Engineer: An arginine stands out on a helix of our target, the bacterial ribonuclease VapC, as a long, charged side chain among hydrophobic neighbours.

The target sequence is: MNYLLDTNACIALINGKPISVRHRFQKAIEAGAQVNASTVAVFELWYGVEKSEQKEANTNRLQTFLAGPITLISFEEEDAKTAGAIRAVLEKAGRPIGAYDLLLAGQAVRHNVTLVTANSKEFSRVKRLVWEDWAKS

The starting antibody Fv is: VH: EVQLVESGGGLVQPGGSLRLSCAASGFTLRFYRVSWVRQAPGKGLEWVSVIDPFGDTYYADSVKGRFTISRHNSKNTLYLQMNSLRAEDTAVYYCARGFGGLDVWGQGTTVTVSS VL: DIVMTQSPSFLSASVGDRVTITCRASQGIDDDLAWYQQKPGKAPKLLIYAASNLQSGVPSRFSGSGSGTEFTLTISSLQPEDFATYYCQQNYYLDRLTFGQGTKLEIK

Here is the predicted structure of the unmutated complex.
């Protein structure tokens, strides 16, 4: 089973908190799963570094994470098509989600991978989306 | 074939220093959580230190401040720098890989701290 | 710190016996427990991970159970090659791993 990390899951792996996220990551790697991060999430991570008070330290931590056992995937046209369809459904229901979370949901559905997220309230509305919360052990 | 091979053990006087190496083959070391575990003569297993893929290092209280774990990614090798050695550091030292259990172990290298 | 206590420390048994070794954690560790076998002069070998999952290549006579603070390793029918010392180990915390004191299994 392959995974796509949302931005907060990436942050949790980088910081080691909550500990369950690193434990679940370890179990995924041992099972031979591919753990992916989107260039959309990478954009958000670099934005966070540029805003931070500890920019040099956070740059080093992010670069270490990106060099680790993570596969980067680009946001492509078929991802955009899928994300657009999800957005229309959620807006019609009056329950929009964040723009970048939406792009990640589109990628996860298009690539048929499990989205790793703690945001069950918003993502549970995306019927085609398979997701797991690694923050809950 | 996945393997870990330790080296660098030997006889050293109290207060001395020693550097252990652990060469990995068949897998990329920096992608795994890798530990040093020691076993004193006739005693049980004692975890010593770990480095994870995210660059964090952790140490047992008994060695904190004296031992440093590190890795050299292009050499695919784990190191343990041991300073201020004491008699109670005498043990066989293993390197071991694993996330939810240590599934690959080396053969061990012996460190003897004696005057 | 988490203390892992194994019981018994020493066990003598015959070929064919069912053998049970217990491991108690001083705090809850969910299912984050591993079992190892170590023969004299050899490195430890992983038997069980995540309390109950059999490591590849380990005979099916070995099994693990438990969660929280109480864990059990069972050998359903002891074989001559099962002479060894057995260790439990918690891996619940990132910053420390703790082994039990060991259980030495001898054959009569």
């Amino acid at each position: 089973m392959n995974y796509l990390l949302d931005t907060n899951a990436c942050i949790a792996l980088i910081n080691g908190k909550p500990i369950s996220v690193r434990h679940r990551f370890q179990k995924a790697i041992e099972a031979g799963a591919q753990v992916n991060a989107s260039t959309v999430a990478v954009f958000e991570l670099w934005y966070g570094v540029e805003k931070s008070e500890q920019k040099e330290a956070n740059t080093n931590r992010l670069q270490t994470f990106l060099a680790g056992p993570i596969t980067l995937i680009s946001f492509e046209e078929e991802d955009a098509k899928t994300a657009g369809a999800i957005r229309a459904v959620l807006e019609k229901a009056g329950r929009p989600i964040g723009a970048y979370d939406l792009l990640l949901a589109g990628q996860a559905v298009r690539h048929n991978v499990t989205l790793v997220t703690a945001n069950s309230k918003e993502f549970s509305r995306v019927k085609r989306l398979v997701w797991e919360d690694w923050a809950k052990s | 074939e996945v393997q870990l091979v330790e080296s660098g053990g030997g006889l050293v006087q109290p207060g001395g220093s020693l550097r252990l190496s652990c060469a990995a083959s068949g897998f990329t070391l920096r992608f795994y959580r890798v530990s040093w575990v020691r076993q004193a003569p006739g005693k049980g297993l004692e975890w010593v230190s770990v480095i994870d893929p995210f660059g964090d290092t952790y140490y047992a209280d008994s060695v904190k401040g004296r031992f440093t774990i590190s890795r050299h990614n292009s050499k695919n090798t784990l190191y343990l720098q041991m300073n201020s050695l004491r008699a109670e550091d005498t043990a066989v030292y293993y390197c071991a890989r694993g996330f939810g259990g240590l599934d690959v172990w080396g053969q061990g290298t012996t460190v003897t701290v004696s005057s | 710190d988490i203390v892992m206590t194994q019981s018994p420390s020493f066990l003598s048994a015959s070929v064919g016996d069912r053998v049970t070794i217990t491991c108690r954690a001083s705090q809850g560790i969910d299912d984050d427990l591993a079992w190892y076998q170590q023969k004299p002069g050899k490195a430890p070998k992983l038997l069980i991970y995540a309390a109950s999952n059999l490591q590849s290549g380990v005979p099916s006579r070995f099994s693990g159970s438990g969660s929280g603070t109480e864990f059990t390793l069972t050998i359903s029918s002891l074989q001559p090659e099962d002479f060894a010392t057995y260790y439990c180990q918690q891996n619940y915390y990132l910053d420390r791993l703790t082994f039990g004191q060991g259980t030495k299994l001898e054959i009569k």

Analyst: Every structure here is a prediction, and every binding outcome is inferred from those structures, not measured. H: and L: mark the binder's heavy and light chains, each numbered sequentially, and target residues take no prefix.

Engineer: Good or bad for binding: H:R33M, in CDR-H1?

Analyst: The starting design has no reliable pose, so the contacts of H:Arg33 are unknown. The edit is predicted to be bad. It trades a positive charge for a neutral, flexible chain, but no contacts explain the loss.

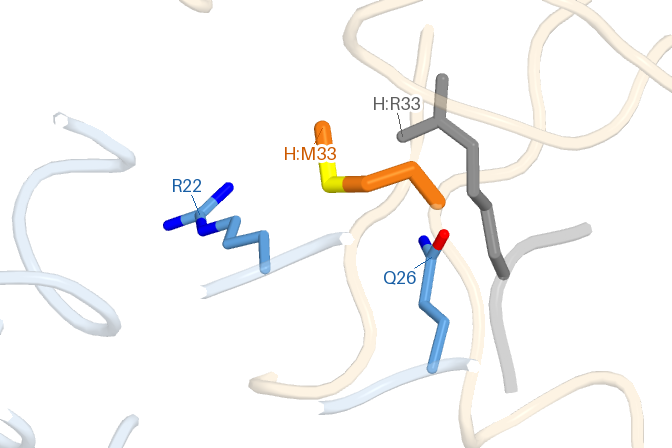
H:R33M is shown near Arg22 and Gln26, with the old side chain gray, the new one orange and target residues blue. Here and below, any dashes link polar atoms that lie close in one sampled model; some don't hold up in repeat predictions, and the text doesn't count them.

Engineer: Does H:F54L, in CDR-H2, help or hurt?

Analyst: H:Phe54 has no trustworthy placement either. The edit hurts predicted binding. The variant's pose is also uncertain, so a need for the larger aromatic ring is only a guess.

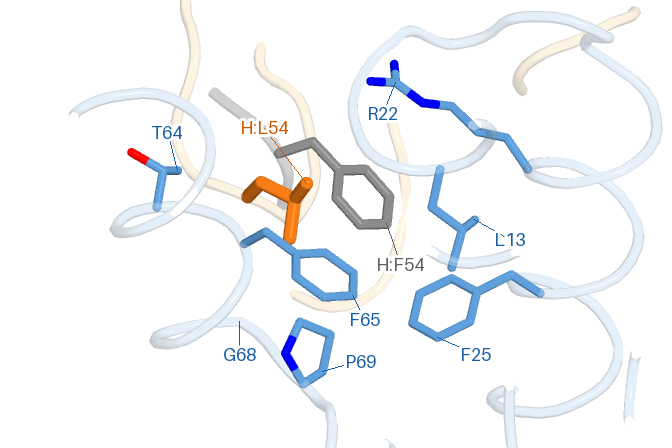
H:F54L is shown with target residues including Leu13, Arg22, Phe25 and Phe65.

Engineer: Is the variant with L:N91Q and L:Y92K, in CDR-L3, a poorer binder than the running best?

Analyst: Yes, it is predicted to be poorer. One edit lengthens an amide and the other replaces a ring with a charge, but neither design docks convincingly, and their effects cannot be separated.

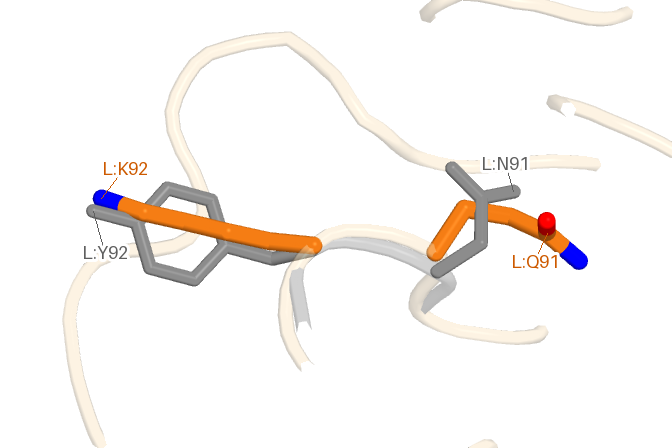
L:N91Q and L:Y92K are shown with the old binder laid onto the new pose and no target residue close enough to draw.

Engineer: Should I prioritize H:Y32V, in CDR-H1?

Analyst: No, computed binding falls. A small, branched valine might support the loop less well than tyrosine, though there is no dependable pose to check.

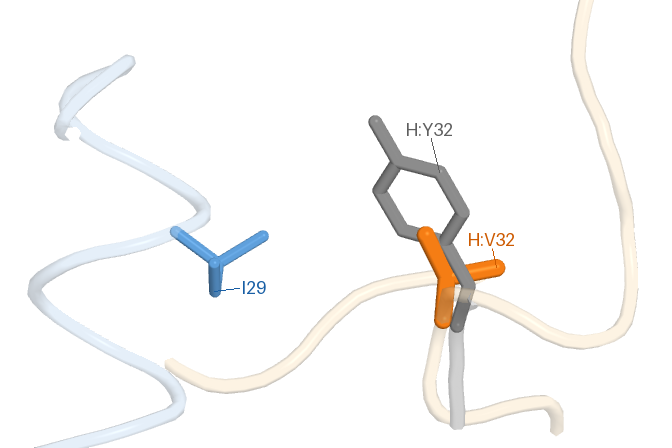
H:Y32V is shown near Ile29.

Engineer: Does H:F54L with H:G100P, in CDR-H3, give better affinity than the running best has?

Analyst: No, poorer predicted affinity, with the placement still unresolved. Proline restricts a backbone that glycine leaves flexible, but H:F54L is unfavorable alone, so proline need not be the cause.

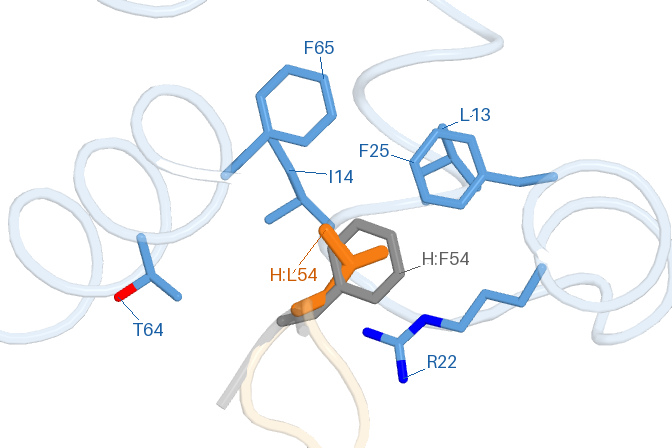
H:F54L is shown with target residues including Leu13, Ile14, Phe25 and Phe65.

Engineer: True or false: relative to the running best, H:R33Y would favor binding.

Analyst: False; it is expected to disfavor binding. Again no contacts can be assigned. Neither methionine nor tyrosine substitutes for this arginine, which hints that its charge or reach matters.

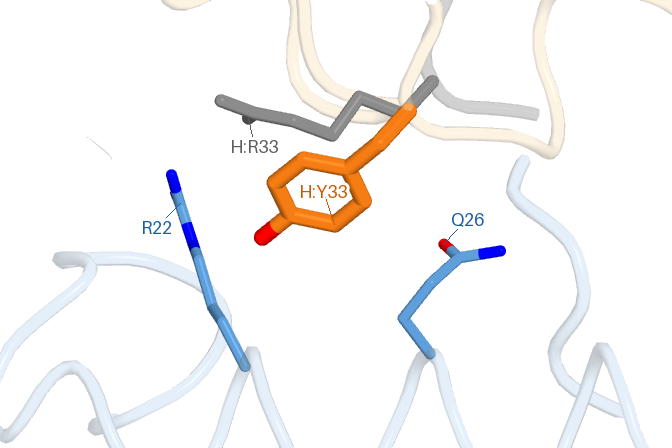
H:R33Y is shown near Arg22 and Gln26.

Engineer: Good or bad for binding: L:D32T, in CDR-L1?

Analyst: L:Asp32 has no assignable partner in the starting design. The edit is good, by a large predicted margin, and is carried forward. A credible pose emerges, with L:Thr32 resting against His23 on a target helix. A small, neutral side chain may suit that spot in this design, though that contact hardly explains so large a gain.

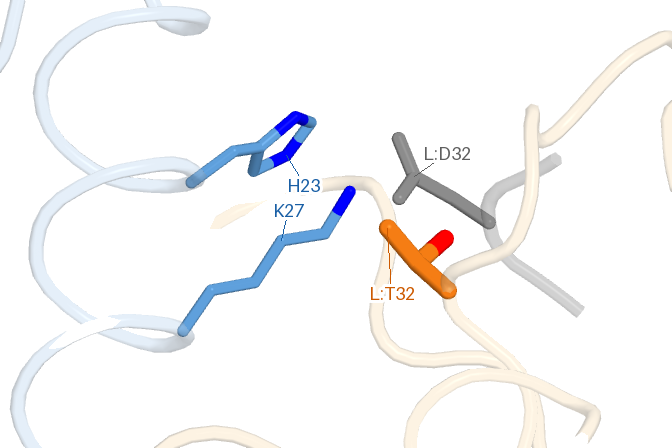
L:D32T is shown near His23 and Lys27.

Engineer: Does H:R30Q, in CDR-H1, help or hurt?

Analyst: H:Arg30 hydrogen-bonds to the backbone of Ala67. The edit hurts predicted binding greatly, and the pose becomes uncertain. Glutamine can donate hydrogen bonds too, but it is shorter and uncharged, so it may fail to hold that backbone.

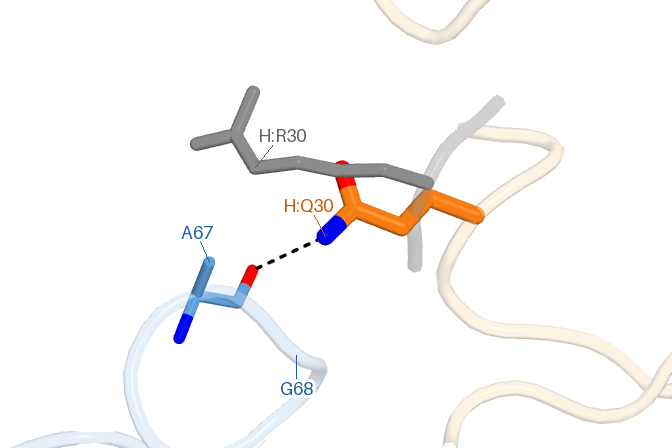
H:R30Q is shown near Ala67 and Gly68.

Engineer: Is the variant with H:F31L and H:F99H a poorer binder than the running best?

Analyst: H:Phe31, in CDR-H1, lies against the target loop at Gly68 and Pro69. H:Phe99, in CDR-H3, covers Phe25, Gln26 and Ile29. Yes, the variant is predicted to be far poorer, and it has no reliable pose. Shrinking both hydrophobic side chains may remove too much packing from this design, but neither edit can be blamed alone.

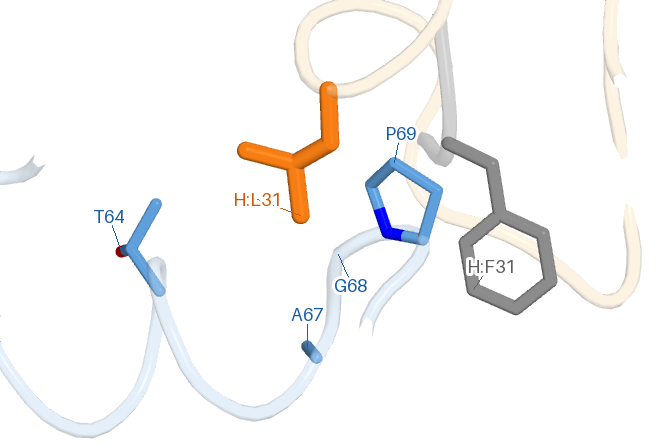
H:F31L is shown near Thr64, Ala67, Gly68 and Pro69.

Engineer: Should I prioritize H:F54R with H:F99Y?

Analyst: H:Phe54 nestles among Leu13, Arg22, Phe25 and Phe65, while H:Phe99 meets Phe25, Gln26 and Ile29. No, modelled binding falls sharply, and the docking becomes doubtful. A positive charge plausibly suits neither that hydrophobic patch nor nearby Arg22, although the tyrosine may contribute to the loss.

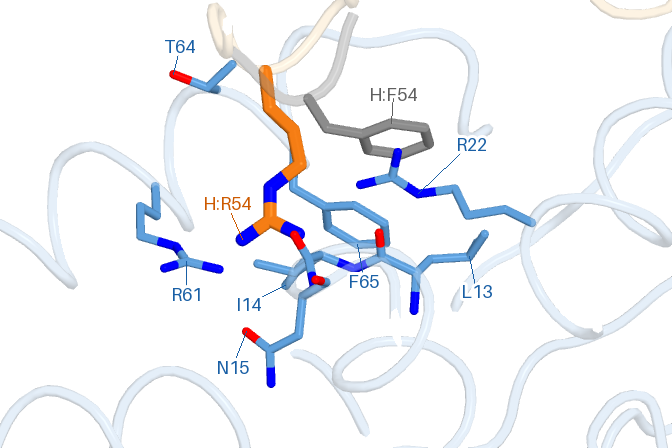
H:F54R is shown with the variant laid onto the earlier design's pose, near residues including Leu13, Arg22 and Phe65.

Engineer: Do H:F31V, H:F99Y and L:Y49L together give better affinity?

Analyst: H:Phe31 touches Gly68 and Pro69, H:Phe99 touches Phe25, Gln26 and Ile29, and the framework residue L:Tyr49 leans on Glu30. No, predicted affinity is far poorer. H:Val31 keeps only Gly68, H:Tyr99 loses Phe25, and L:Leu49 makes no lasting contact. The backbone hydrogen bond from H:Gly101 to Glu30 also disappears. These losses probably add up.

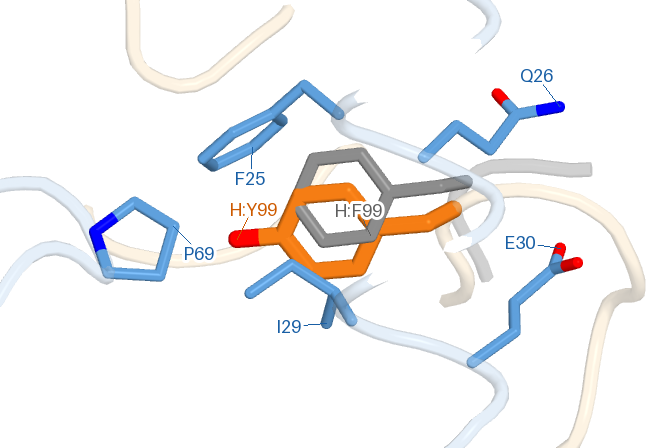
H:F99Y is shown near Phe25, Gln26, Ile29, Glu30 and Pro69.

Engineer: True or false: combining H:D52S, L:Y92L and L:L94V would favor binding.

Analyst: H:Asp52, in CDR-H2, forms a salt bridge with Arg22. In CDR-L3, L:Tyr92 touches His23 and makes a backbone hydrogen bond to it, while L:Leu94 contacts Gly16, Ile19 and Arg22. False; the combination is predicted to disfavor binding. None of the new residues holds a steady contact, and the pose shifts. H:Arg30 trades its bond to Ala67 for bonds to the backbones of Gly68 and Ile70, plus packing against Gly68. H:Phe31 loses Gly68, and H:Phe54 loses Phe65. Removing a charge and trimming side chains likely loosens the hold around Arg22.

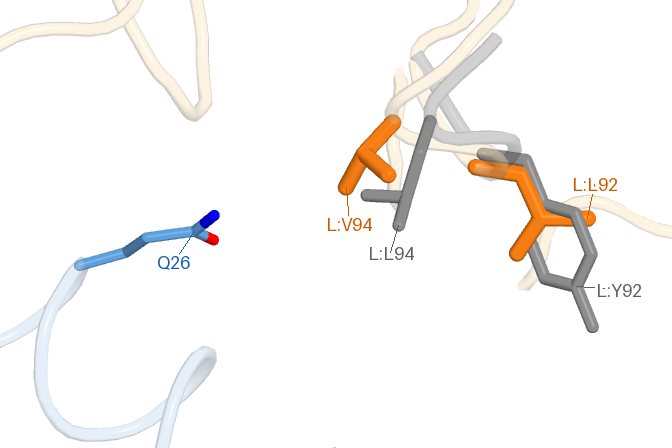
L:L94V and L:Y92L are shown with Gln26, the old binder laid onto the new pose.

Engineer: Good or bad for binding: H:D56E, H:G101K and L:Y92W?

Analyst: H:Asp56, in CDR-H2, also pairs with Arg22. H:Gly101, in CDR-H3, bonds through its backbone to Glu30, as L:Tyr92 does to His23, which it also rests against. The prediction is very bad, with no dependable pose. Every replacement is larger, so crowding is possible, but no single culprit emerges.

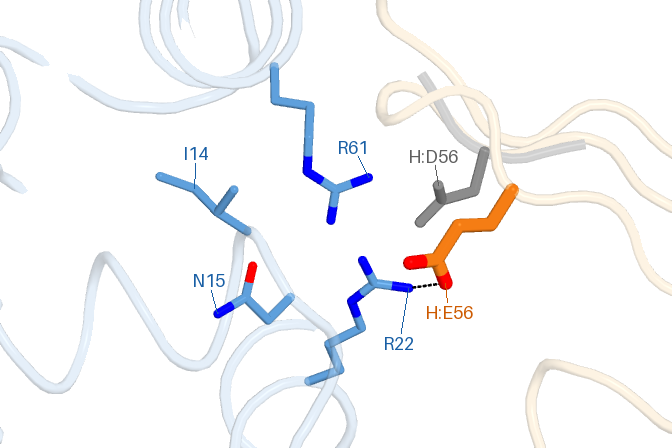
H:D56E is shown near Ile14, Asn15, Arg22 and Arg61.

Engineer: Does H:F99H with L:T32D help or hurt?

Analyst: H:Phe99 sits on Phe25, Gln26 and Ile29, and L:Thr32 on His23. The pair helps predicted binding greatly, giving a new running best. H:His99 lies against Ile29 and Glu30, and the restored L:Asp32 forms a salt bridge with Lys27. L:Leu94 gains His23, while H:Gly101 and L:Tyr49 let go of Glu30.

This design differs from the start only by H:F99H, so histidine accounts for the gain over the start. Its smaller, polar ring may allow a fit in which the aspartate reaches Lys27. The preferred residue at L:32 therefore seems to depend on what occupies H:99.

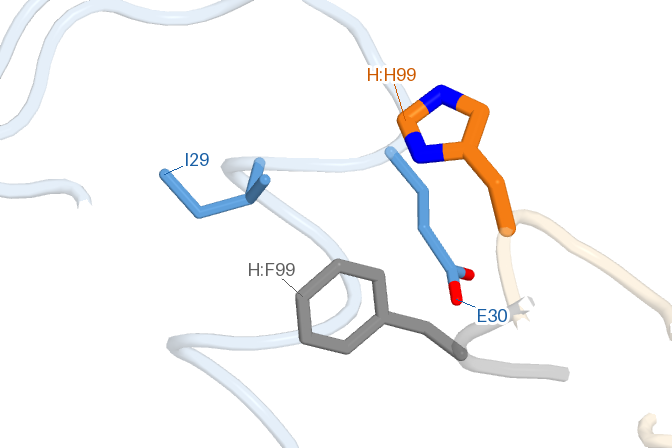
H:F99H is shown near Ile29 and Glu30, with the old binder laid onto the new pose.

Engineer: Is the variant with H:F31L, L:N53K and L:Y92F a poorer binder than the running best?

Analyst: H:Phe31 contacts Gly68 and Pro69, L:Asn53 in CDR-L2 has no steady partner, and L:Tyr92 bonds through its backbone to His23. No, it is predicted to be a better binder, and all three edits are kept. H:Leu31 and L:Phe92 preserve those interactions, and L:Lys53 also lacks a steady partner, so the contacts do not explain the gain. H:Leu31 and H:His99 fare badly together in an earlier round, which suggests that their light-chain context matters.

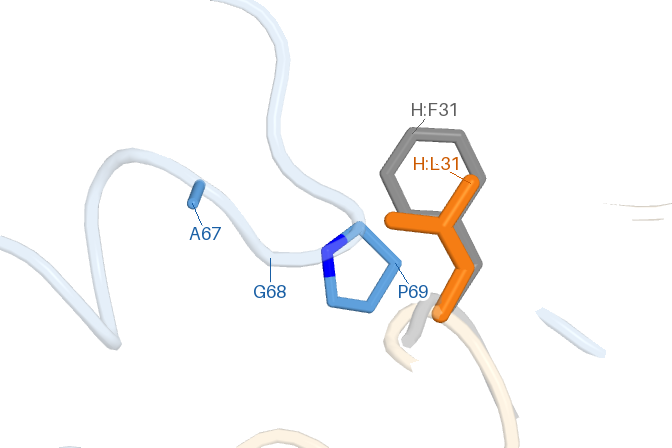
H:F31L is shown near Ala67, Gly68 and Pro69.

Engineer: Should I prioritize H:R33M on this background?

Analyst: H:Arg33 now rests against Gln26. No, computed binding falls again. Methionine still touches Gln26. H:His99 moves its packing from Glu30 to Gln26, both it and H:Gly101 gain backbone hydrogen bonds to Glu30, and L:Leu94 loses His23. Added hydrogen bonds do not guarantee improvement, and arginine's charge may help organize the neighbouring loops.

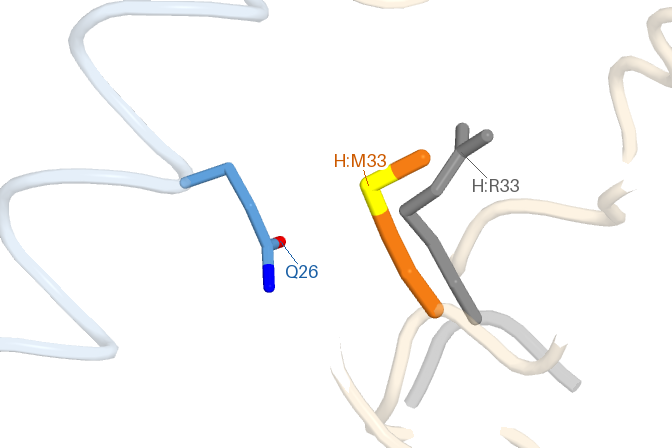
H:R33M is shown near Gln26.

Engineer: Does H:G100R give better affinity than the running best has?

Analyst: H:Gly100 makes a backbone hydrogen bond to Glu30. No, predicted affinity is about equal, so glycine stays. Arginine keeps that bond, adds another to the backbone of Glu30 and lies against that residue. The cost of ordering a long, flexible side chain may cancel the benefit.

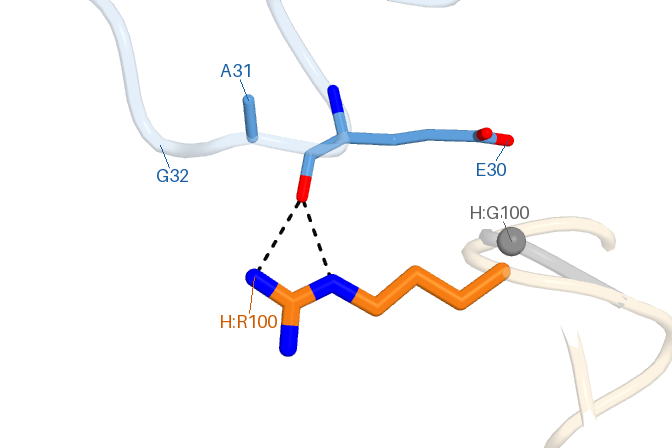
H:G100R is shown near Glu30, Ala31 and Gly32.

Engineer: Which design comes out best overall?

Analyst: The one carrying H:F31L, H:F99H, L:N53K and L:Y92F, with L:Asp32 as in the start. It is predicted to bind far better than the starting design, through a confidently modelled interface.

Its sequence is: VH: EVQLVESGGGLVQPGGSLRLSCAASGFTLRLYRVSWVRQAPGKGLEWVSVIDPFGDTYYADSVKGRFTISRHNSKNTLYLQMNSLRAEDTAVYYCARGHGGLDVWGQGTTVTVSS VL: DIVMTQSPSFLSASVGDRVTITCRASQGIDDDLAWYQQKPGKAPKLLIYAASKLQSGVPSRFSGSGSGTEFTLTISSLQPEDFATYYCQQNFYLDRLTFGQGTKLEIK

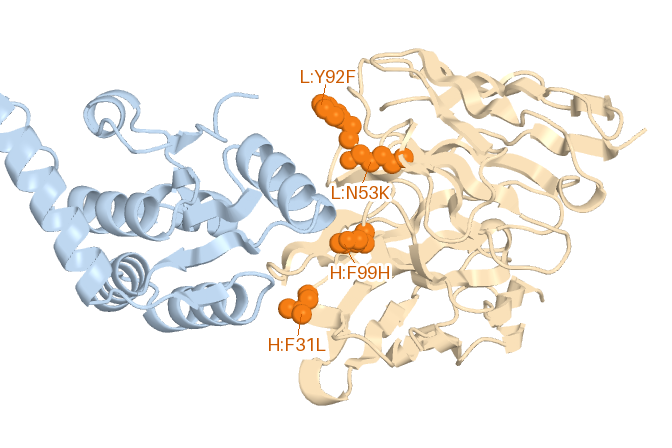
The whole final complex is shown with the target pale blue, the binder pale orange and the side chains that differ from the start as orange spheres.

Engineer: What does this target want from a binder?

Analyst: The predictions favor acidic side chains facing its positive charges: H:Asp52 and H:Asp56 at Arg22, and L:Asp31 and L:Asp32 at Lys27. They favor hydrophobic packing alongside, with aromatic H:Phe54 among Leu13, Arg22, Phe25 and Phe65, and L:Leu94 against Ile19, Arg22 and His23.

Around the target loop, they favor a long hydrogen-bond donor, H:Arg30, reaching the backbone of Ala67, with nonpolar H:Leu31 on Gly68 and Pro69, and H:Pro53 on Pro69. Along the helix, H:Arg33 meets Gln26 and the compact, polar H:His99 meets Glu30. H:Gly100 and L:Phe92 bond through their backbones to Glu30 and His23, respectively.

The predictions argue against replacing H:Arg30 or H:Arg33 with the neutral residues tried, or shrinking H:Phe54. Less certainly, since the edits come in groups, they disfavor a charge at H:54, tyrosine at H:99, and disturbing the aspartates around Arg22. They also favor choosing H:99 and L:32 together, because a residue that fares poorly in one setting can suit another.